Engineer: The target is HsdS-C7 from Streptococcus pneumoniae.

Target sequence: MRIKSIYWNFGQNKPEKSFRYIDTSSIDRKKNIINYKNLQYLSPEQAPSRARKLVSQNSVLFSTVRPYLKNIAVVRELKEYLIASTAFIVLDTLLNETYLKYYLLSDNFINRVNNKSTGTSYPAINDYNFNLLLIALPPLSHNKSYHLLGKQ

Starting minibinder: NPNSGTRAERRARARKEFEVKKKEFKAKHLKKIEESGLSEEQKQKLRKKVDDSIELLNEEGRNPSFFDDGPMEEAFVIYMQDIEGLFQMLEAQQ

Backbone model:
């Protein structure tokens, strides 16, 4: 299954009020969590050009730049207005977000991302190529999000 | 270079490099667009994307920290990938 078929996002949006900014340095790569304590608090006038990605509760963040570093985390605390850098692909999904996070962290998946990445010092993958990558669905017994997919 | 002067001097050199890289970035992508087999309508979408990317780079350059080690190179990579992604999408439609 193509990964584009299992997630959505809200595109790019300028911040309309003060926000906490998530960039690639905001990710603890050892724990694969967001360091909420270290997020800059910015006004719309202070917003970097790349501060354009809306996030939701349980959004999975995947850094497209230097993907071998595995700057990957789940938004677990949406108590504030959060904006992520366009360096991330934001994956909102009906799949179990913990399953998706660990799938994206796998060496197999990261190697496939690296093969589709370009650049020498700062390899990166674009959205078009990322969206064409294959993903395996989890077994029904391990996927709580499966019940949400049957909402019809 | 003194510690405080070293940061300011590094930022000044990075600003000069930035202007050169923007010109090279624009020229490279415009050449690829013109040499492509895409329709004129598709080429115009790509030309607009290049111009918008240069404008976004200019906005990033208004923040002095953009010229510290790392942010400028990362930005060029991200905007290059945006243009290449649009290019690939348009080619797939033909």

Analyst: All structures and binding effects described here come from a prediction model, not from laboratory measurements.

Engineer: Would L56Q in the binder count as an affinity-maturing substitution?

Analyst: No, predicted affinity stays about flat. Leucine and glutamine both rest against target S49 and make a backbone hydrogen bond with it, which may be why the swap matters so little. The starting design remains the current lead.

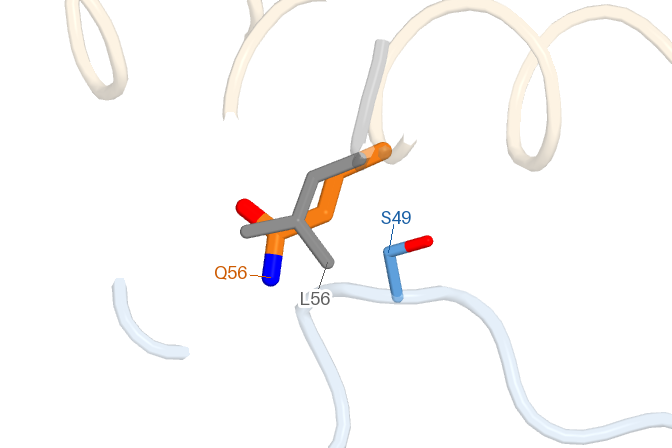
L56Q beside target S49, with the old side chain in gray, the new one in orange and the target in blue. Only one of the repeated predictions is pictured each time, with dashes for its possible hydrogen bonds; a bond that most other predictions lack is treated as absent in the text.

Engineer: After Q81M, does the binder bind more or less avidly?

Analyst: More avidly, the model suggests. Binder Q81 hydrogen-bonds to target T118, N126 and the backbone of A124. Methionine gives up those bonds but keeps contact with A124 and N126 and adds I125. This patch seems to reward a flexible nonpolar side chain, which is less costly to remove from water than an amide. This mutant becomes the current lead.

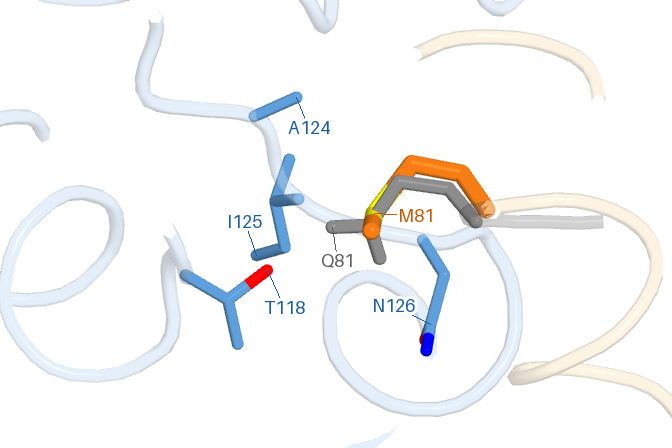
Q81M with target T118, A124, I125 and N126.

Engineer: Does L56R+A75M undermine what the current lead does well?

Analyst: Yes, predicted binding falls sharply. In the lead, binder L56 lies against target S49 and binder A75 grazes target R50, but the mutant cannot be placed reliably. Extra positive charge or bulk near that arginine could be responsible, though the two effects cannot be separated here.

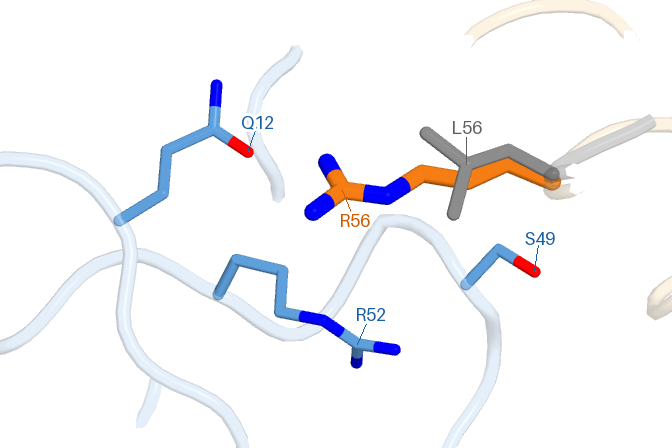
L56R laid onto the earlier design's pose, with target Q12, S49 and R52.

Engineer: Would G61A+M89G mature affinity?

Analyst: No, it erodes predicted affinity. Binder position 61 makes no lasting contact either way. Binder M89 leans on target Y128, which glycine hardly reaches. Losing that packing, or loosening helix 3 with glycine, is a plausible cause, although G61A may contribute.

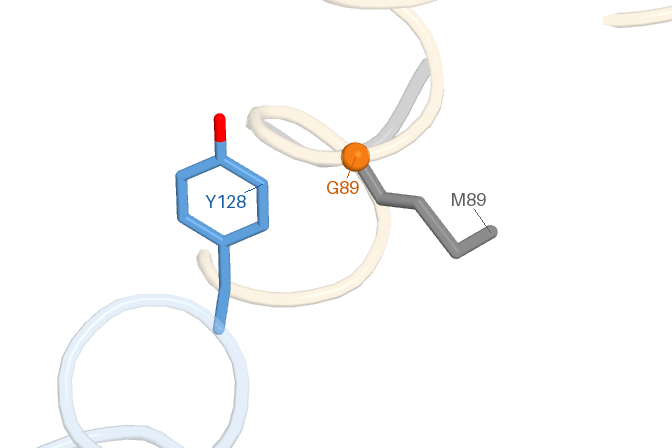
M89G with target Y128.

Engineer: Is binding more or less avid after E60L+A92M?

Analyst: Far less avid in the prediction, with no dependable binding arrangement. In the lead, binder E60 touches target S49 and forms a salt bridge with R50, while binder A92 sits against target Y128. Leucine cannot keep the salt bridge, and methionine might crowd the tyrosine, so either could do harm.

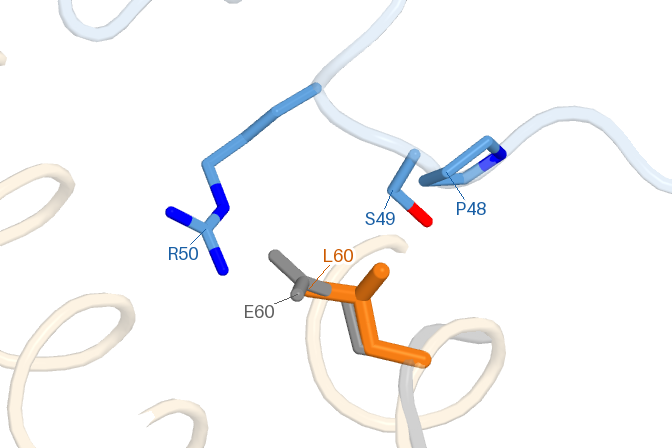
E60L laid onto the earlier design's pose, with target P48, S49 and R50.

Engineer: Does Y79R undercut the current lead?

Analyst: Yes, severely, according to the model. Binder Y79 only brushes target S49 and R50, yet with arginine there the docking becomes uncertain. A positive charge probably sits poorly beside R50, so even a light contact can restrict the choice of side chain.

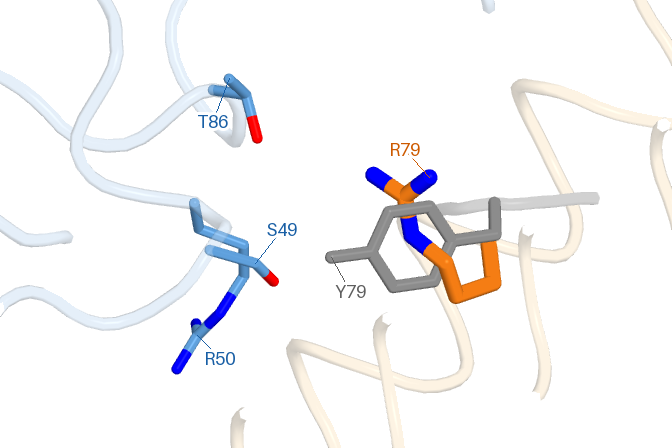
Y79R with target S49, R50 and T86.

Engineer: Is R62E+P71S an affinity-maturing change?

Analyst: Yes, computed affinity improves, and both substitutions join the current lead. Binder P71 scarcely reaches target R50, whereas serine hydrogen-bonds to it, with a backbone bond as well. That is an appealing explanation, but R62E, despite making no stable contact, might help by making the binder more negative.

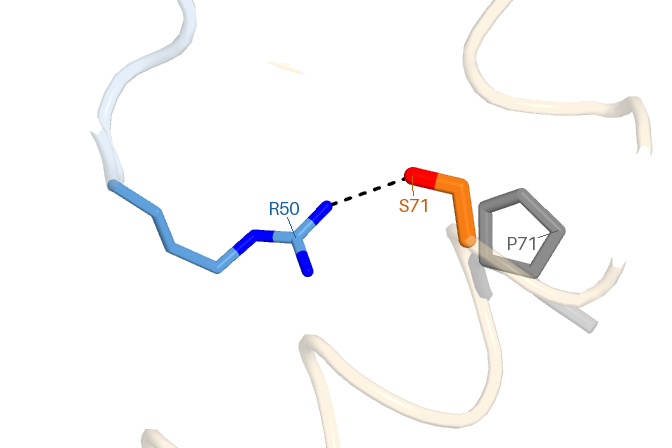
P71S with target R50.

Engineer: After M81Q+A92G, does the binder hold on more or less avidly?

Analyst: Less avidly, the model indicates. The restored glutamine hydrogen-bonds to target T118 and the A124 backbone but loses I125, consistent with the earlier preference for methionine. Glycine at binder position 92 also loses a faint contact with target Y128 and may weaken the helix.

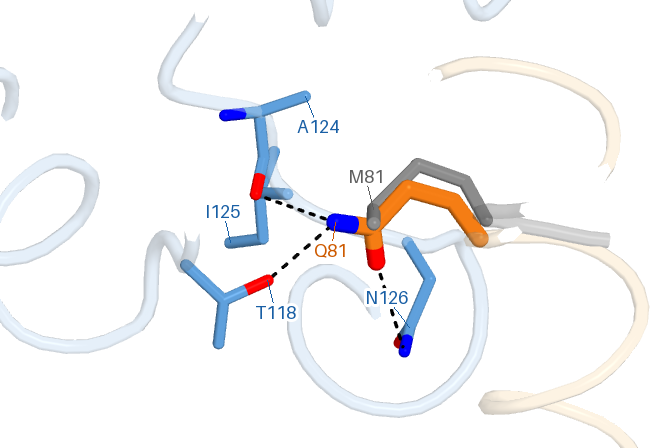
M81Q with target T118, A124, I125 and N126.

Engineer: Does S71N+E74Q undermine the lead's strengths?

Analyst: Yes, expected binding is much weaker, and no trustworthy complex emerges. In the lead, binder S71 hydrogen-bonds to target R50. Binder E74 forms a salt bridge with that arginine and also touches and hydrogen-bonds to target Y122. Glutamine removes the charge and asparagine alters the reach, so the pair probably disturbs the grip on R50.

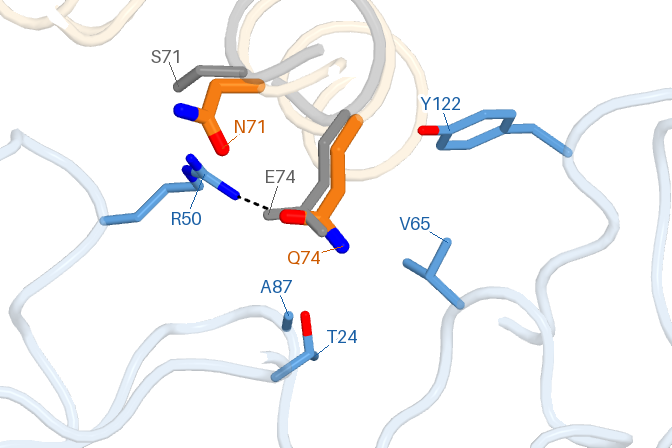
S71N+E74Q with target T24, R50, V65, A87 and Y122.

Engineer: Would S71A+A75Q be considered affinity-maturing?

Analyst: No, it greatly erodes modelled affinity and leaves the binder's placement unresolved. Alanine lacks the hydroxyl that binder S71 offers target R50. Binder A75 now nestles against that same arginine, where glutamine may be too large. This pair alone cannot show which matters more.

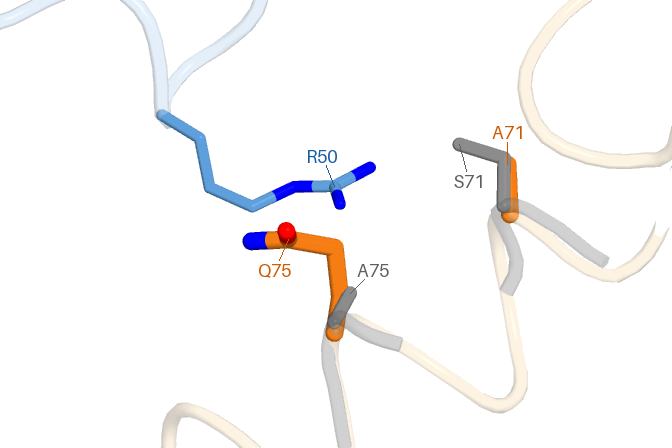
S71A+A75Q laid onto the earlier design's pose, with target R50.

Engineer: Does D69N+Q93E make binding more or less avid?

Analyst: More avid, by prediction, so both are carried forward. Binder position 69 is in a loop and 93 is in helix 3. Neither consistently touches the target before or after, so the contacts do not explain the gain.

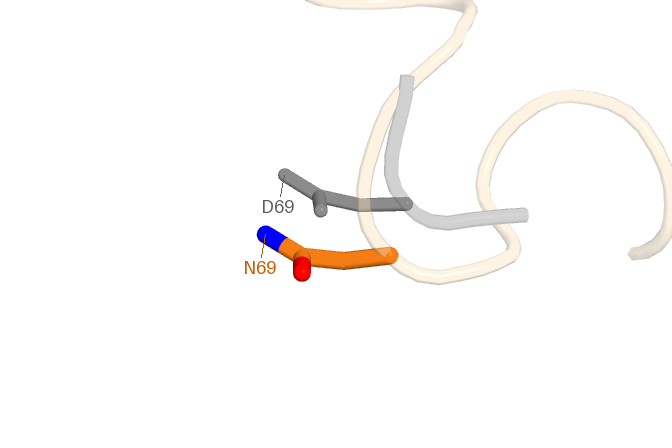
D69N, with no target residue close enough to be drawn.

Engineer: Does A75Q alone undermine the current lead?

Analyst: Yes, the predicted loss is large. Alanine's close fit against target R50 gives way to a complex the model cannot settle on. Because binder S71 is intact, A75Q is sufficient for the damage, probably because there is little room beside the arginine.

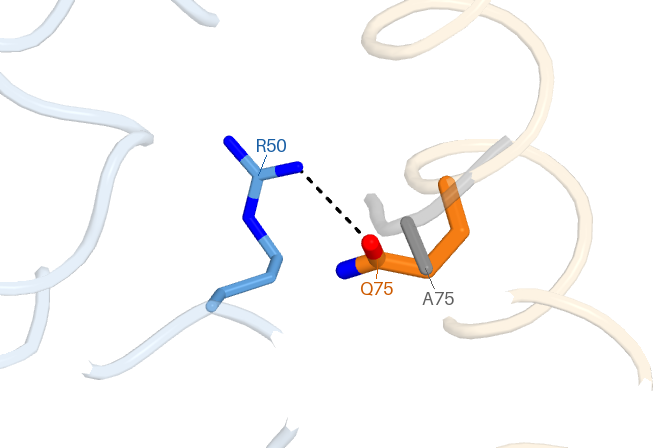
A75Q with target R50.

Engineer: Would Y79F qualify as affinity maturation?

Analyst: Yes, predicted affinity rises, making this the current lead. Where tyrosine only skims target S49 and R50, phenylalanine settles against R50. Binder E60 also gains contact with target P48 and hydrogen bonds to the side chain and backbone of S49, while binder E59 loses its bond to S49. Removing the hydroxyl seems to let an uncharged ring, unlike the earlier arginine, fit closely against this loop.

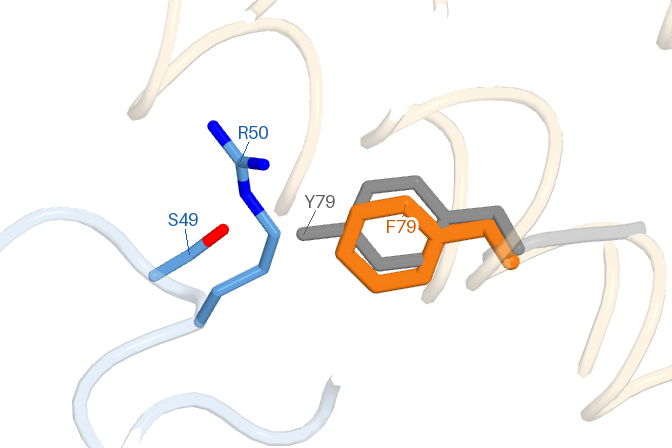
Y79F with target S49 and R50.

Engineer: After S71Q+A75D, is the target bound more or less avidly?

Analyst: Much less avidly, the model predicts, and it finds no convincing fit. The lead's S71 hydrogen-bonds to target R50, and its A75 presses against the same residue. Both replacements are larger, so crowding may outweigh any attraction between aspartate and arginine.

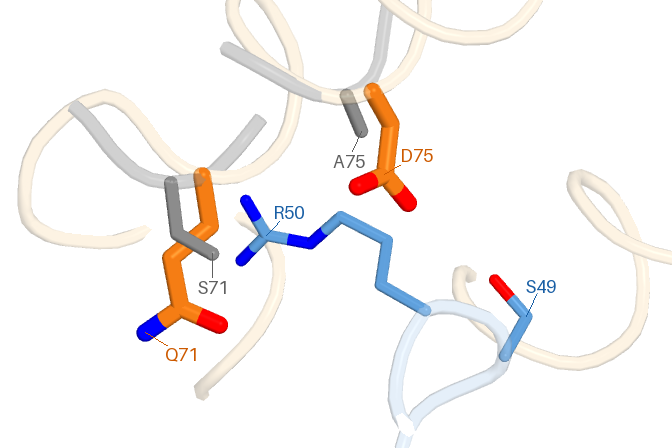
S71Q+A75D with target S49 and R50.

Engineer: Does A75D+Q88L undermine what the lead already achieves?

Analyst: Yes, computed binding is far poorer. Binder D75 trades alanine's packing for a salt bridge with target R50, but binder E60 loses its own salt bridge and backbone bond to R50, and binder L56 loses its backbone bond to target S49. Binder E73 and E74 gain contacts with target Y122 and R50, respectively. At binder position 88, leucine still touches target Y128 but forfeits glutamine's hydrogen bonds to N126 and N129. Either substitution could be responsible, and the new salt bridge may simply displace a better one.

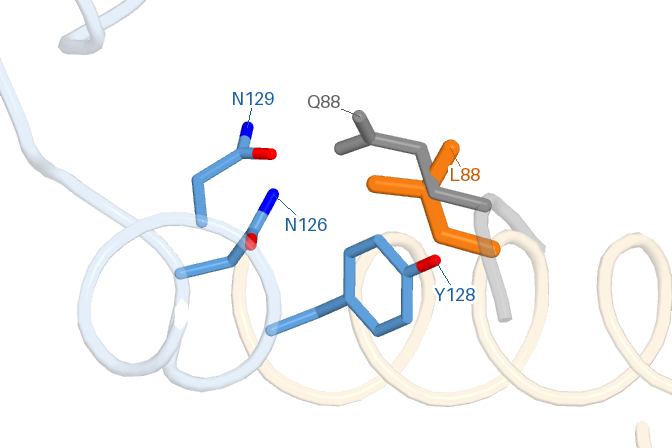
Q88L with target N126, Y128 and N129.

Engineer: Which design is best overall?

Analyst: The one carrying R62E+D69N+P71S+Y79F+Q81M+Q93E. It is predicted to bind far better than the start, with a confidently modelled interface.

Final sequence: NPNSGTRAERRARARKEFEVKKKEFKAKHLKKIEESGLSEEQKQKLRKKVDDSIELLNEEGENPSFFDNGSMEEAFVIFMMDIEGLFQMLEAEQ

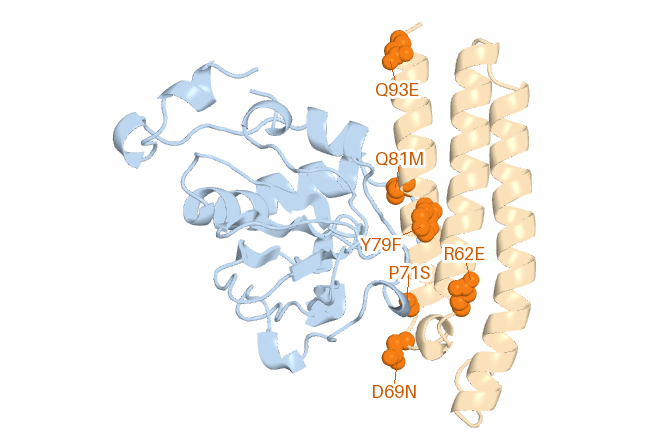
The whole final complex, with the target in pale blue, the binder in pale orange and side chains that differ from the start as orange spheres.

Engineer: What does this target want from a binder?

Analyst: The predictions favor surrounding target R50 with the binder's acidic E60 and E74, a small hydrogen-bonding serine at 71, a compact alanine at 75 and a nonpolar ring at 79. Nearby, binder position 56 accepts leucine or glutamine against target S49.

Along target residues A124 to N129, they favor a binder with methionine at 81 and appear to prefer keeping glutamine at 88 for hydrogen bonds and methionine at 89 for packing. Binder V77 adds nonpolar contact with target Y122, as does binder I78 with target T86 and A87, though neither is varied here.

The clearest things to avoid in the binder are glutamine at 75, probably along with other larger side chains, and arginine at 79. On the less direct evidence of paired substitutions, the predictions also argue against neutralizing E60 or E74, replacing S71, or putting glycine near the end of helix 3.